A binder to this site on Cx9C motif-containing protein 4, from Physcomitrium patens, faces a mixed chemical problem. The largely helical surface sets leucines, which favor nonpolar cover, among lysines and aspartates, whose charges need water or a polar partner.

The target sequence was: MPVVKEPCKQQACDIQSCLTKNAFNPERCLQAILNLQKCCDACDNKSTHCASVKPLLQQITKKAKVS

The starting nanobody (VHH) was: QVQLVESGGGLVQAGDSLRLSCAASGRTSSLKAIAWFRQAPGKEREFVAAIELDSGRTYYADSVRGRFTISKDNAKNTVNLRMNSLKSEDTAIYYCAATYVAGLRLVEREENYVYWGQGTQVTVSS

Here is the predicted structure of the unmutated complex.
């Protein structure tokens, strides 16, 4: 069974598209980031796109508690 | 990767109590909150209650505060909604949902939920 070296490419592209449209504000792109997390769980984090998802979610969650 | 299955719905009379259960299976370790939403006939789906899985902190819609209690059972990997003092206005399909985020502003918004159950009907007759 071939190993997919870069799963979740579409989810990463969706985040980049969302950030471009929203002044690079990740809080406006939460749904796209959640979709990446879902994909990362499906592939056991075997994508380079998964390295940043947890810090981004923590950042968004922390700001939501303050404002 | 995550499956949610609701159970416990049914037909009851006003004033009765009912307990809903949400069984979670699959890759659940990254989830941060599980919530219940409901949709009455002809209405939009609305937030009911949520629980943060790490902290146990709970959130309730104003319409159910004091009557409903959300809790988790780690041994059974389930989240329960105990509904007391039921009213006809509580009649709805109840959905269990799961998300990777926590915090009040985030857990009450249905668009933040990435996994959903099929729903269980609760009918409260007067």
């Amino acid at each position: 069974m071939p190993v997919v070296k870069e799963p979740c490419k579409q989810q990463a592209c969706d985040i980049q598209s969302c950030l471009t449209k929203n002044a690079f504000n990740p809080e406006r792109c939460l749904q796209a980031i959640l979709n990446l997390q879902k994909c990362c769980d499906a592939c056991d984090n075997k994508s380079t796109h998964c390295a940043s998802v947890k810090p981004l979610l923590q950042q968004i969650t922390k700001k939501a508690k303050v404002s | 990767q995550v499956q949610l299955v609701e159970s416990g719905g049914g037909l009851v009379q006003a004033g009765d109590s009912l307990r809903l259960s949400c069984a979670a299976s699959g890759r659940t370790s990254s989830l941060k909150a599980i919530a219940w939403f409901r949709q009455a006939p002809g209405k939009e789906r609305e937030f009911v209650a949520a629980i943060e899985l790490d902290s146990g902190r709970t959130y309730y819609a104003d319409s159910v505060r004091g009557r409903f209690t959300i809790s988790k059972d780690n041994a059974k990997n389930t989240v329960n909604l105990r509904m007391n003092s039921l009213k006809s206005e509580d009649t709805a399909i109840y959905y269990c949902a799961a998300t990777y985020v926590a915090g009040l502003r985030l857990v009450e918004r249905e668009e933040n939920y990435v996994y959903w159950g099929q729903g269980t009907q609760v009918t409260v007759s007067s």

All structures and binding outcomes here came from computation, and none was measured. Residues are numbered sequentially along each chain, not by an antibody scheme. In the starting model, the binder's CDR3 loop lay against target L34, K38 and A64, while CDR1 reached target D41 and D44. Each round edited the incumbent, the best design so far.

Round 1 made R57→E+Y113→A, in CDR2 and CDR3 respectively. Neither original residue had a steady target contact. Predicted binding improved greatly, and both edits were carried forward. E57 only grazed target K65 and A113 made no lasting contact, but binder E52 gained a salt bridge to K65, L106 packed against target I60, and V114 against target K38. Trading positive charge for negative near a lysine may have helped, although neither edit was isolated.

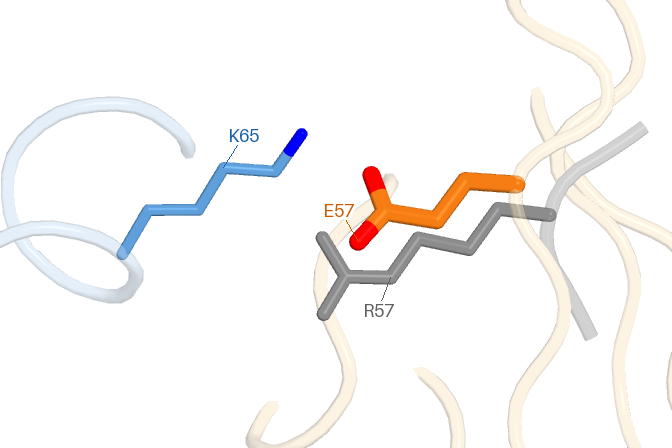
R57→E near target K65, with the old side chain gray, the new one orange and target residues blue. Each close-up shows one of several predicted models, with close polar atoms joined by dashes; the description keeps to bonds found in a majority of the models.

Round 2 tried R27→S+A102→M. In CDR1, R27 formed a salt bridge with target D44; in CDR3, A102 brushed target T61 and K65. Predicted binding was sharply reduced. M102 packed against T61, while S27 merely skimmed target D41. The lost charge pair is a plausible cause, but the methionine could also have contributed.

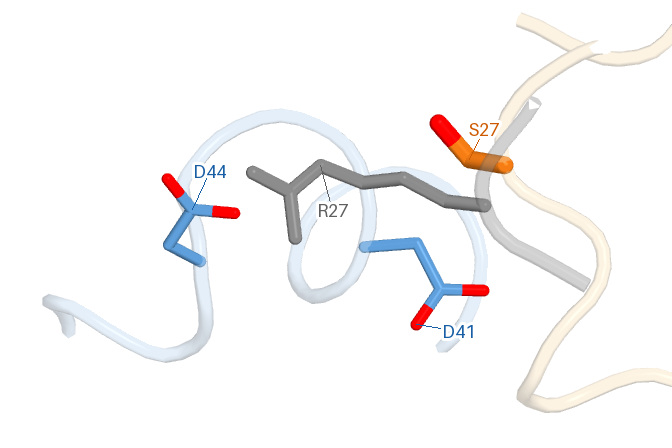
R27→S with target D41 and D44.

Round 3 tested V114→L, at a CDR3 valine resting on target L34 and K38. The result was a large reduction in predicted binding. The model could not place this variant reliably, so no contacts explain the loss. Leucine's longer, differently branched shape may have fitted less comfortably.

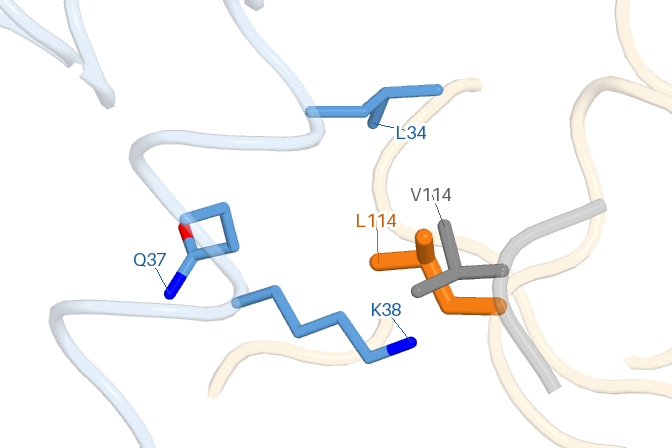
V114→L with target L34, Q37 and K38.

Round 4 combined S30→R+G103→K. S30, in CDR1, lay against target Q37 and hydrogen-bonded to D41, while G103, in CDR3, just reached target K65. Predicted binding fell steeply. No trustworthy pose emerged. Both edits added bulk and positive charge near target lysines, and either might have been responsible.

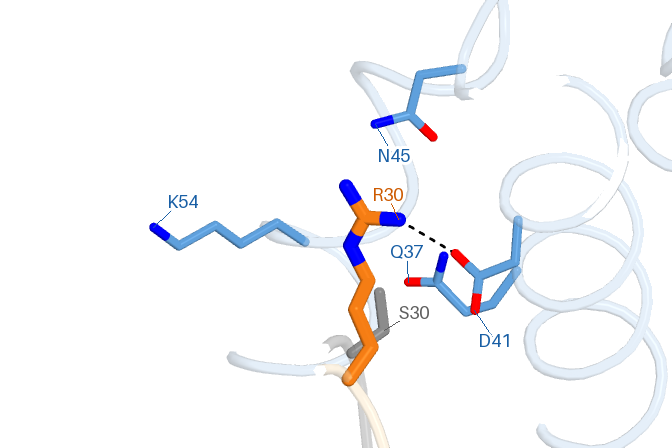
S30→R with target Q37, D41, N45 and K54.

Round 5 made Y115→F, where a CDR3 tyrosine packed against target K38. Predicted binding improved, and F115 joined the incumbent. The phenylalanine kept the same contact. This suggests that the ring, which can lie along a lysine's hydrocarbon stem, was the useful part, though the contacts do not show why removing the hydroxyl helped.

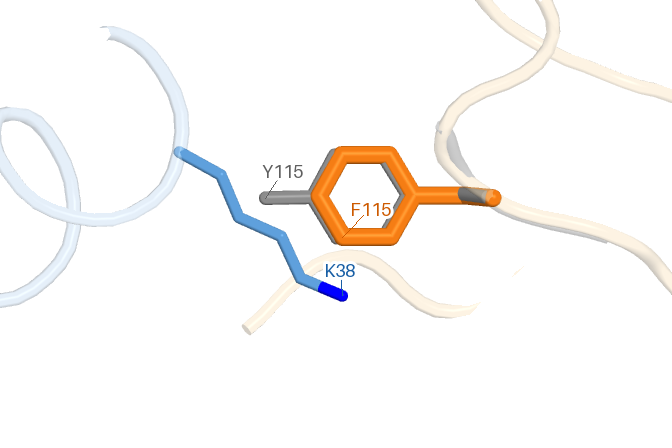
Y115→F beside target K38.

Round 6 paired Y59→K+Y100→H. Y59, in CDR2, had no steady contact, whereas Y100, in CDR3, covered target L34, Q37 and K38 and hydrogen-bonded to D41. Predicted binding was greatly reduced. The nanobody adopted another pose, in which neither new residue held onto the target. Histidine probably lacked tyrosine's reach and nonpolar area, but its effect was not separated from that of K59.

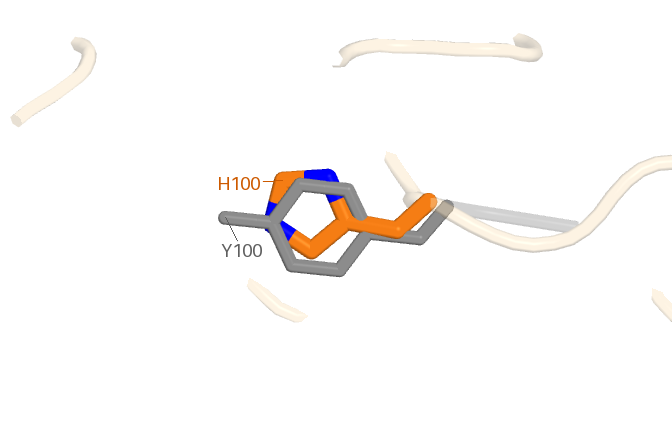
Y100→H, with the old binder laid onto the new pose and no target residue close enough to draw.

Round 7 tried E57→Y, at a glutamate that by then had no steady target contact. This reduced predicted binding. The tyrosine found no partner either, leaving the contacts uninformative. A longer-range attraction between glutamate and target K65 would fit both this round and the first.

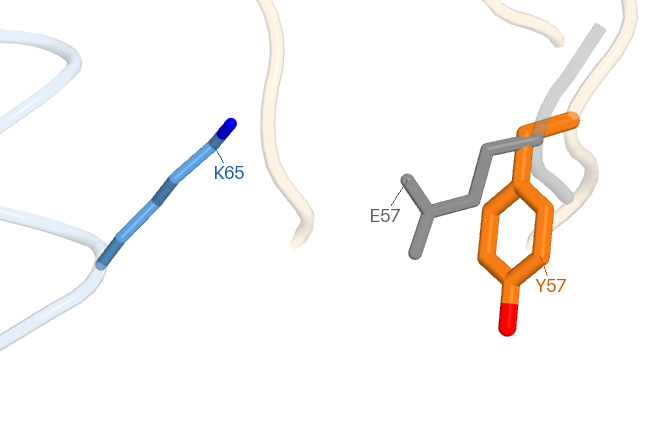
E57→Y near target K65.

Round 8 tested Y100→K alone, replacing the ring on target L34, Q37 and K38 and its hydrogen bond to D41. A large drop in predicted binding followed. The pose changed, and K100 made no stable contact. Lysine could in principle pair with D41, but a flexible, charged chain was apparently a poor substitute for a broad ring.

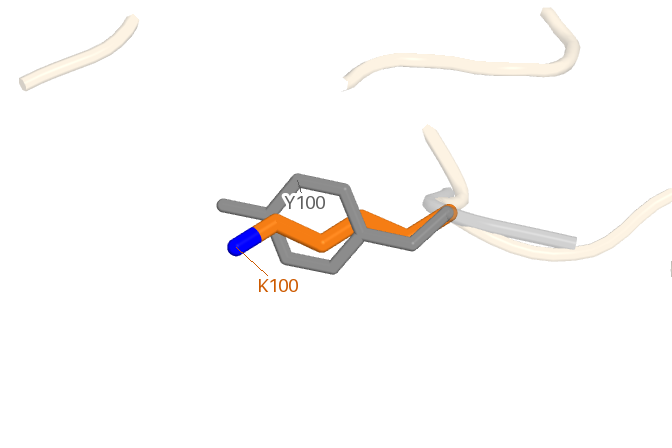
Y100→K, with the old binder laid onto the new pose and no target residue near enough to show.

Round 9 made G103→A, at the glycine that grazed target K65. Predicted binding was improved, and the edit was kept. A103 packed against K65, and binder V101 and L106 gained contacts with target L57 and L30, respectively. The added methyl likely supplied a little nonpolar surface while restricting the loop's flexibility.

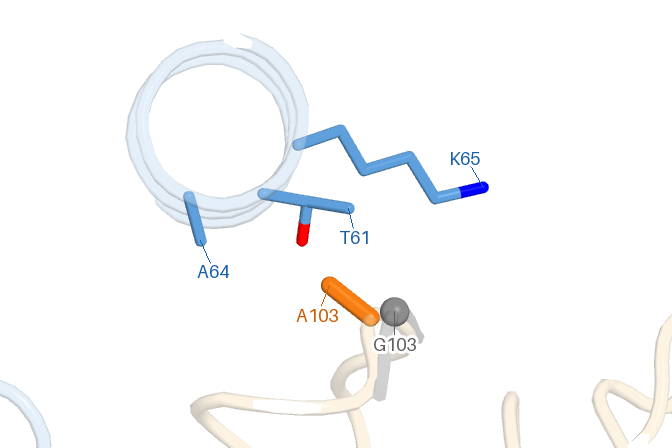
G103→A with target T61, A64 and K65.

Round 10 tried S30→A, where the serine now hydrogen-bonded to both target D41 and K54. Predicted binding declined. A30 only brushed Q37 and D41, although binder Y100 added packing against D41. Alanine is essentially serine without its hydroxyl, so the missing hydrogen bonds were the likely cost.

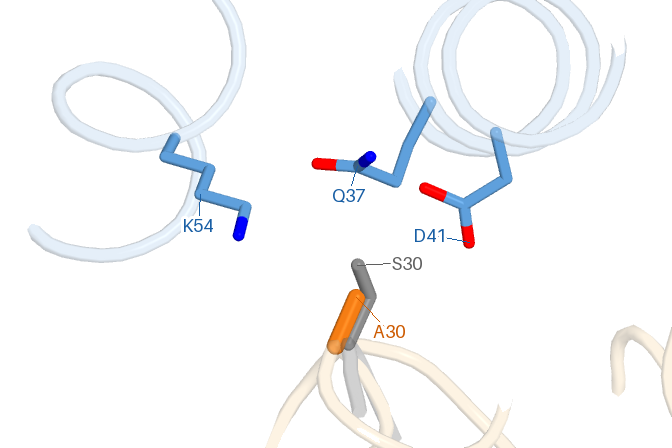
S30→A with target Q37, D41 and K54.

Round 11 tested Y100→T, again at the tyrosine spanning target L34, Q37, K38 and D41. Predicted binding was much reduced. The variant had no dependable pose. Threonine retains a hydroxyl, but is probably too short to deliver it to D41 or cover the helix.

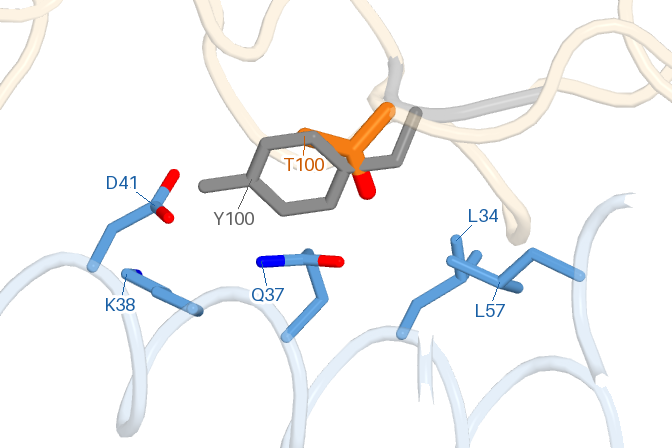
Y100→T laid onto the earlier pose, with target L34, Q37, K38, D41 and L57.

Round 12 combined S30→F+V101→S. S30 bonded to target D41 and K54, and V101, in CDR3, packed against target L30 and L57. The pair greatly reduced predicted binding. Placement was too uncertain to give contacts. A nonpolar ring between charges and a polar group against leucines both seem mismatched, and their shares of the loss are unknown.

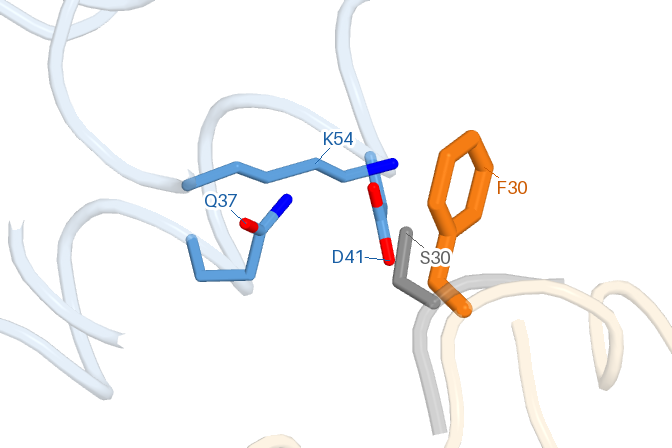
S30→F laid onto the earlier pose, with target Q37, D41 and K54.

Round 13 made S30→R by itself, replacing the hydrogen-bond partner of target D41 and K54. Predicted binding was reduced. R30 packed against D41 and formed a salt bridge with it, and binder Y100 also gained packing there, but the link to K54 was gone. Serine can both donate and accept hydrogen bonds, whereas arginine suits the aspartate and may repel the lysine.

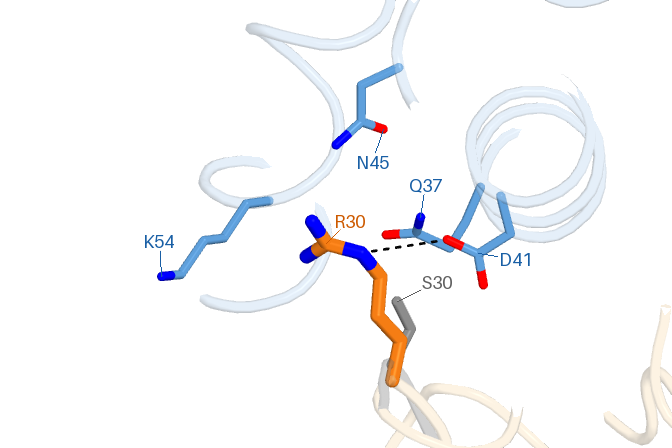
S30→R among target Q37, D41, N45 and K54.

Round 14 tried V114→L+F115→Y. V114 lay on target L34 and K38, and F115 on K38. Predicted binding went down. Both replacements kept those partners, so the contacts do not explain the decline. It did agree with rounds 3 and 5, which separately favored valine and phenylalanine, and it showed that leucine could occupy this position in a design carrying A103.

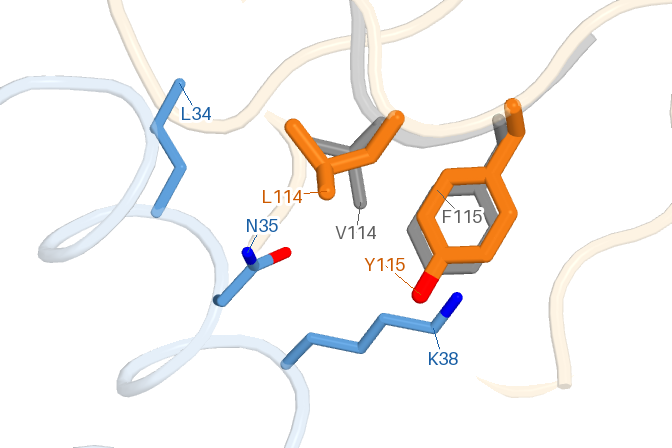
V114→L+F115→Y with target L34, N35 and K38.

Round 15 paired S30→E+Y100→L, replacing the two residues that hydrogen-bonded to target D41; S30 also bonded to K54, and Y100 covered L34, Q37 and K38. Predicted binding dropped heavily. The model found no convincing arrangement. Glutamate might repel D41 and leucine cannot hydrogen-bond through its side chain, so either edit could have hurt.

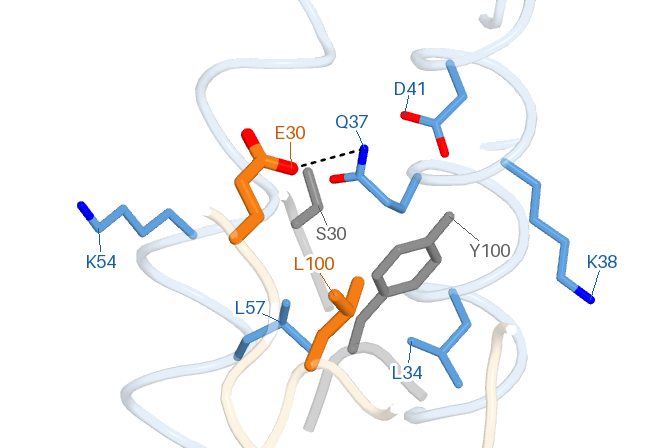
S30→E+Y100→L with target L34, Q37, K38, D41, K54 and L57.

Round 16 made A102→P+V114→A. A102 lightly touched target T61, while V114 packed against target L34 and K38. The reduction in predicted binding was large. P102 packed against T61, but A114 offered only a backbone hydrogen bond to K38. Binder Y100 gained packing on D41, while S30 lost target K54 and L106 lost target L30. Alanine may have been too small, or proline may have distorted the loop.

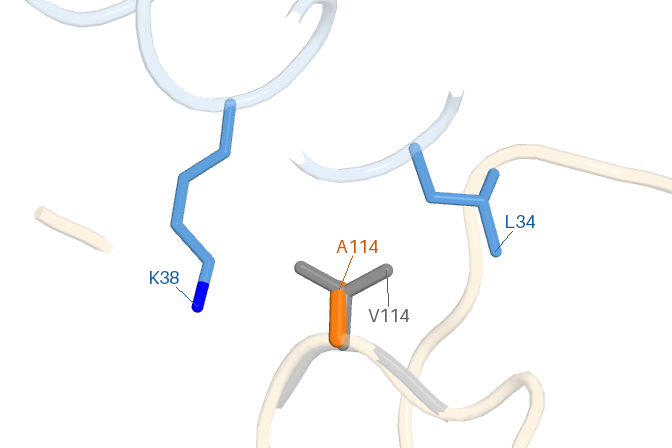
V114→A with target L34 and K38.

Round 17 tested S30→P, at the serine linking target D41 and K54. Predicted binding was strongly reduced. P30 and binder Y100 packed against D41, but both of serine's hydrogen bonds vanished, as did one from binder R105 to the backbone of target S67. Proline's constraint on the backbone may explain why it cost more than alanine.

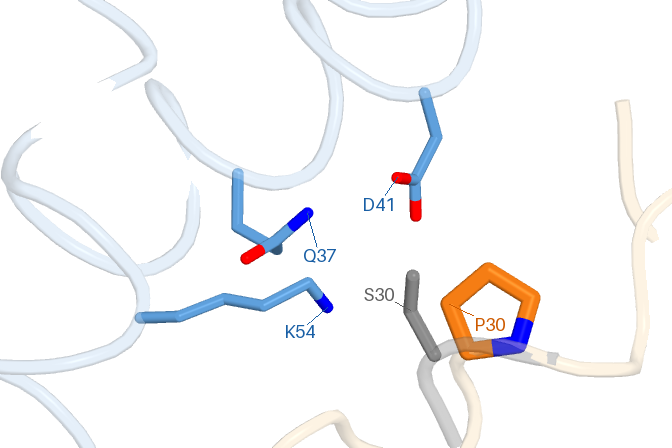
S30→P with target Q37, D41 and K54.

Round 18 tried T99→V, at a CDR3 threonine that just grazed target L34. This lowered predicted binding. V99 had no steady contact, binder V101 lost target L30, and R105 lost its hydrogen bond to target S67. Since the two side chains are similar in shape, threonine's hydroxyl may have helped organize the loop.

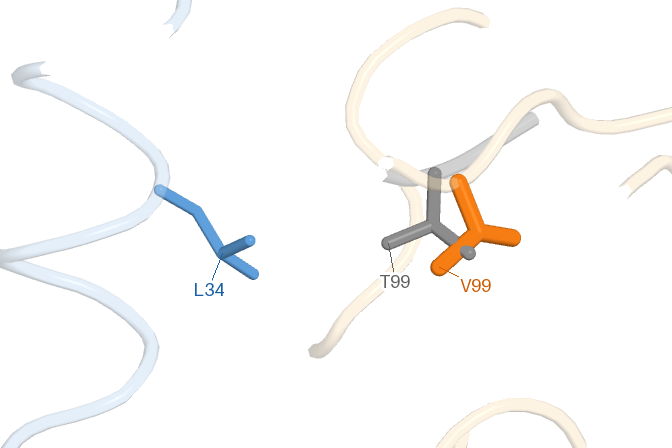
T99→V near target L34.

The best design overall was the incumbent from round 9, carrying R57→E+G103→A+Y113→A+Y115→F. Its modelled interface was confident, and its predicted binding was greatly improved over the start.

Its sequence was: QVQLVESGGGLVQAGDSLRLSCAASGRTSSLKAIAWFRQAPGKEREFVAAIELDSGETYYADSVRGRFTISKDNAKNTVNLRMNSLKSEDTAIYYCAATYVAALRLVEREENAVFWGQGTQVTVSS

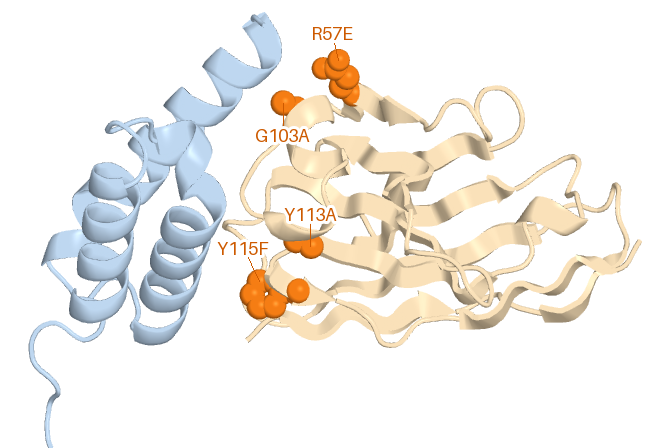
The final complex, with the target pale blue, the binder pale orange and side chains that differ from the start as orange spheres.

For this target, the predictions favored tyrosine at binder position 100, covering target L34, Q37 and K38 while bonding to D41, and a small hydroxyl at position 30, bridging D41 and K54. They favored compact valine at 114, phenylalanine at 115 against K38, alanine at 103 against K65, and threonine at 99. Binder V101 and L106 supplied nonpolar cover for target L30, L57, I60 and A64, and R27 and E52 paired with target D44 and K65, although none of these four was edited alone. Glutamate was preferred to tyrosine at 57.

The predictions argued against replacing Y100, removing the hydroxyl at 30 or 99, or resizing V114. They also discouraged trusting any single new contact, since a fresh salt bridge or added packing could accompany weaker predicted binding when other interactions were lost.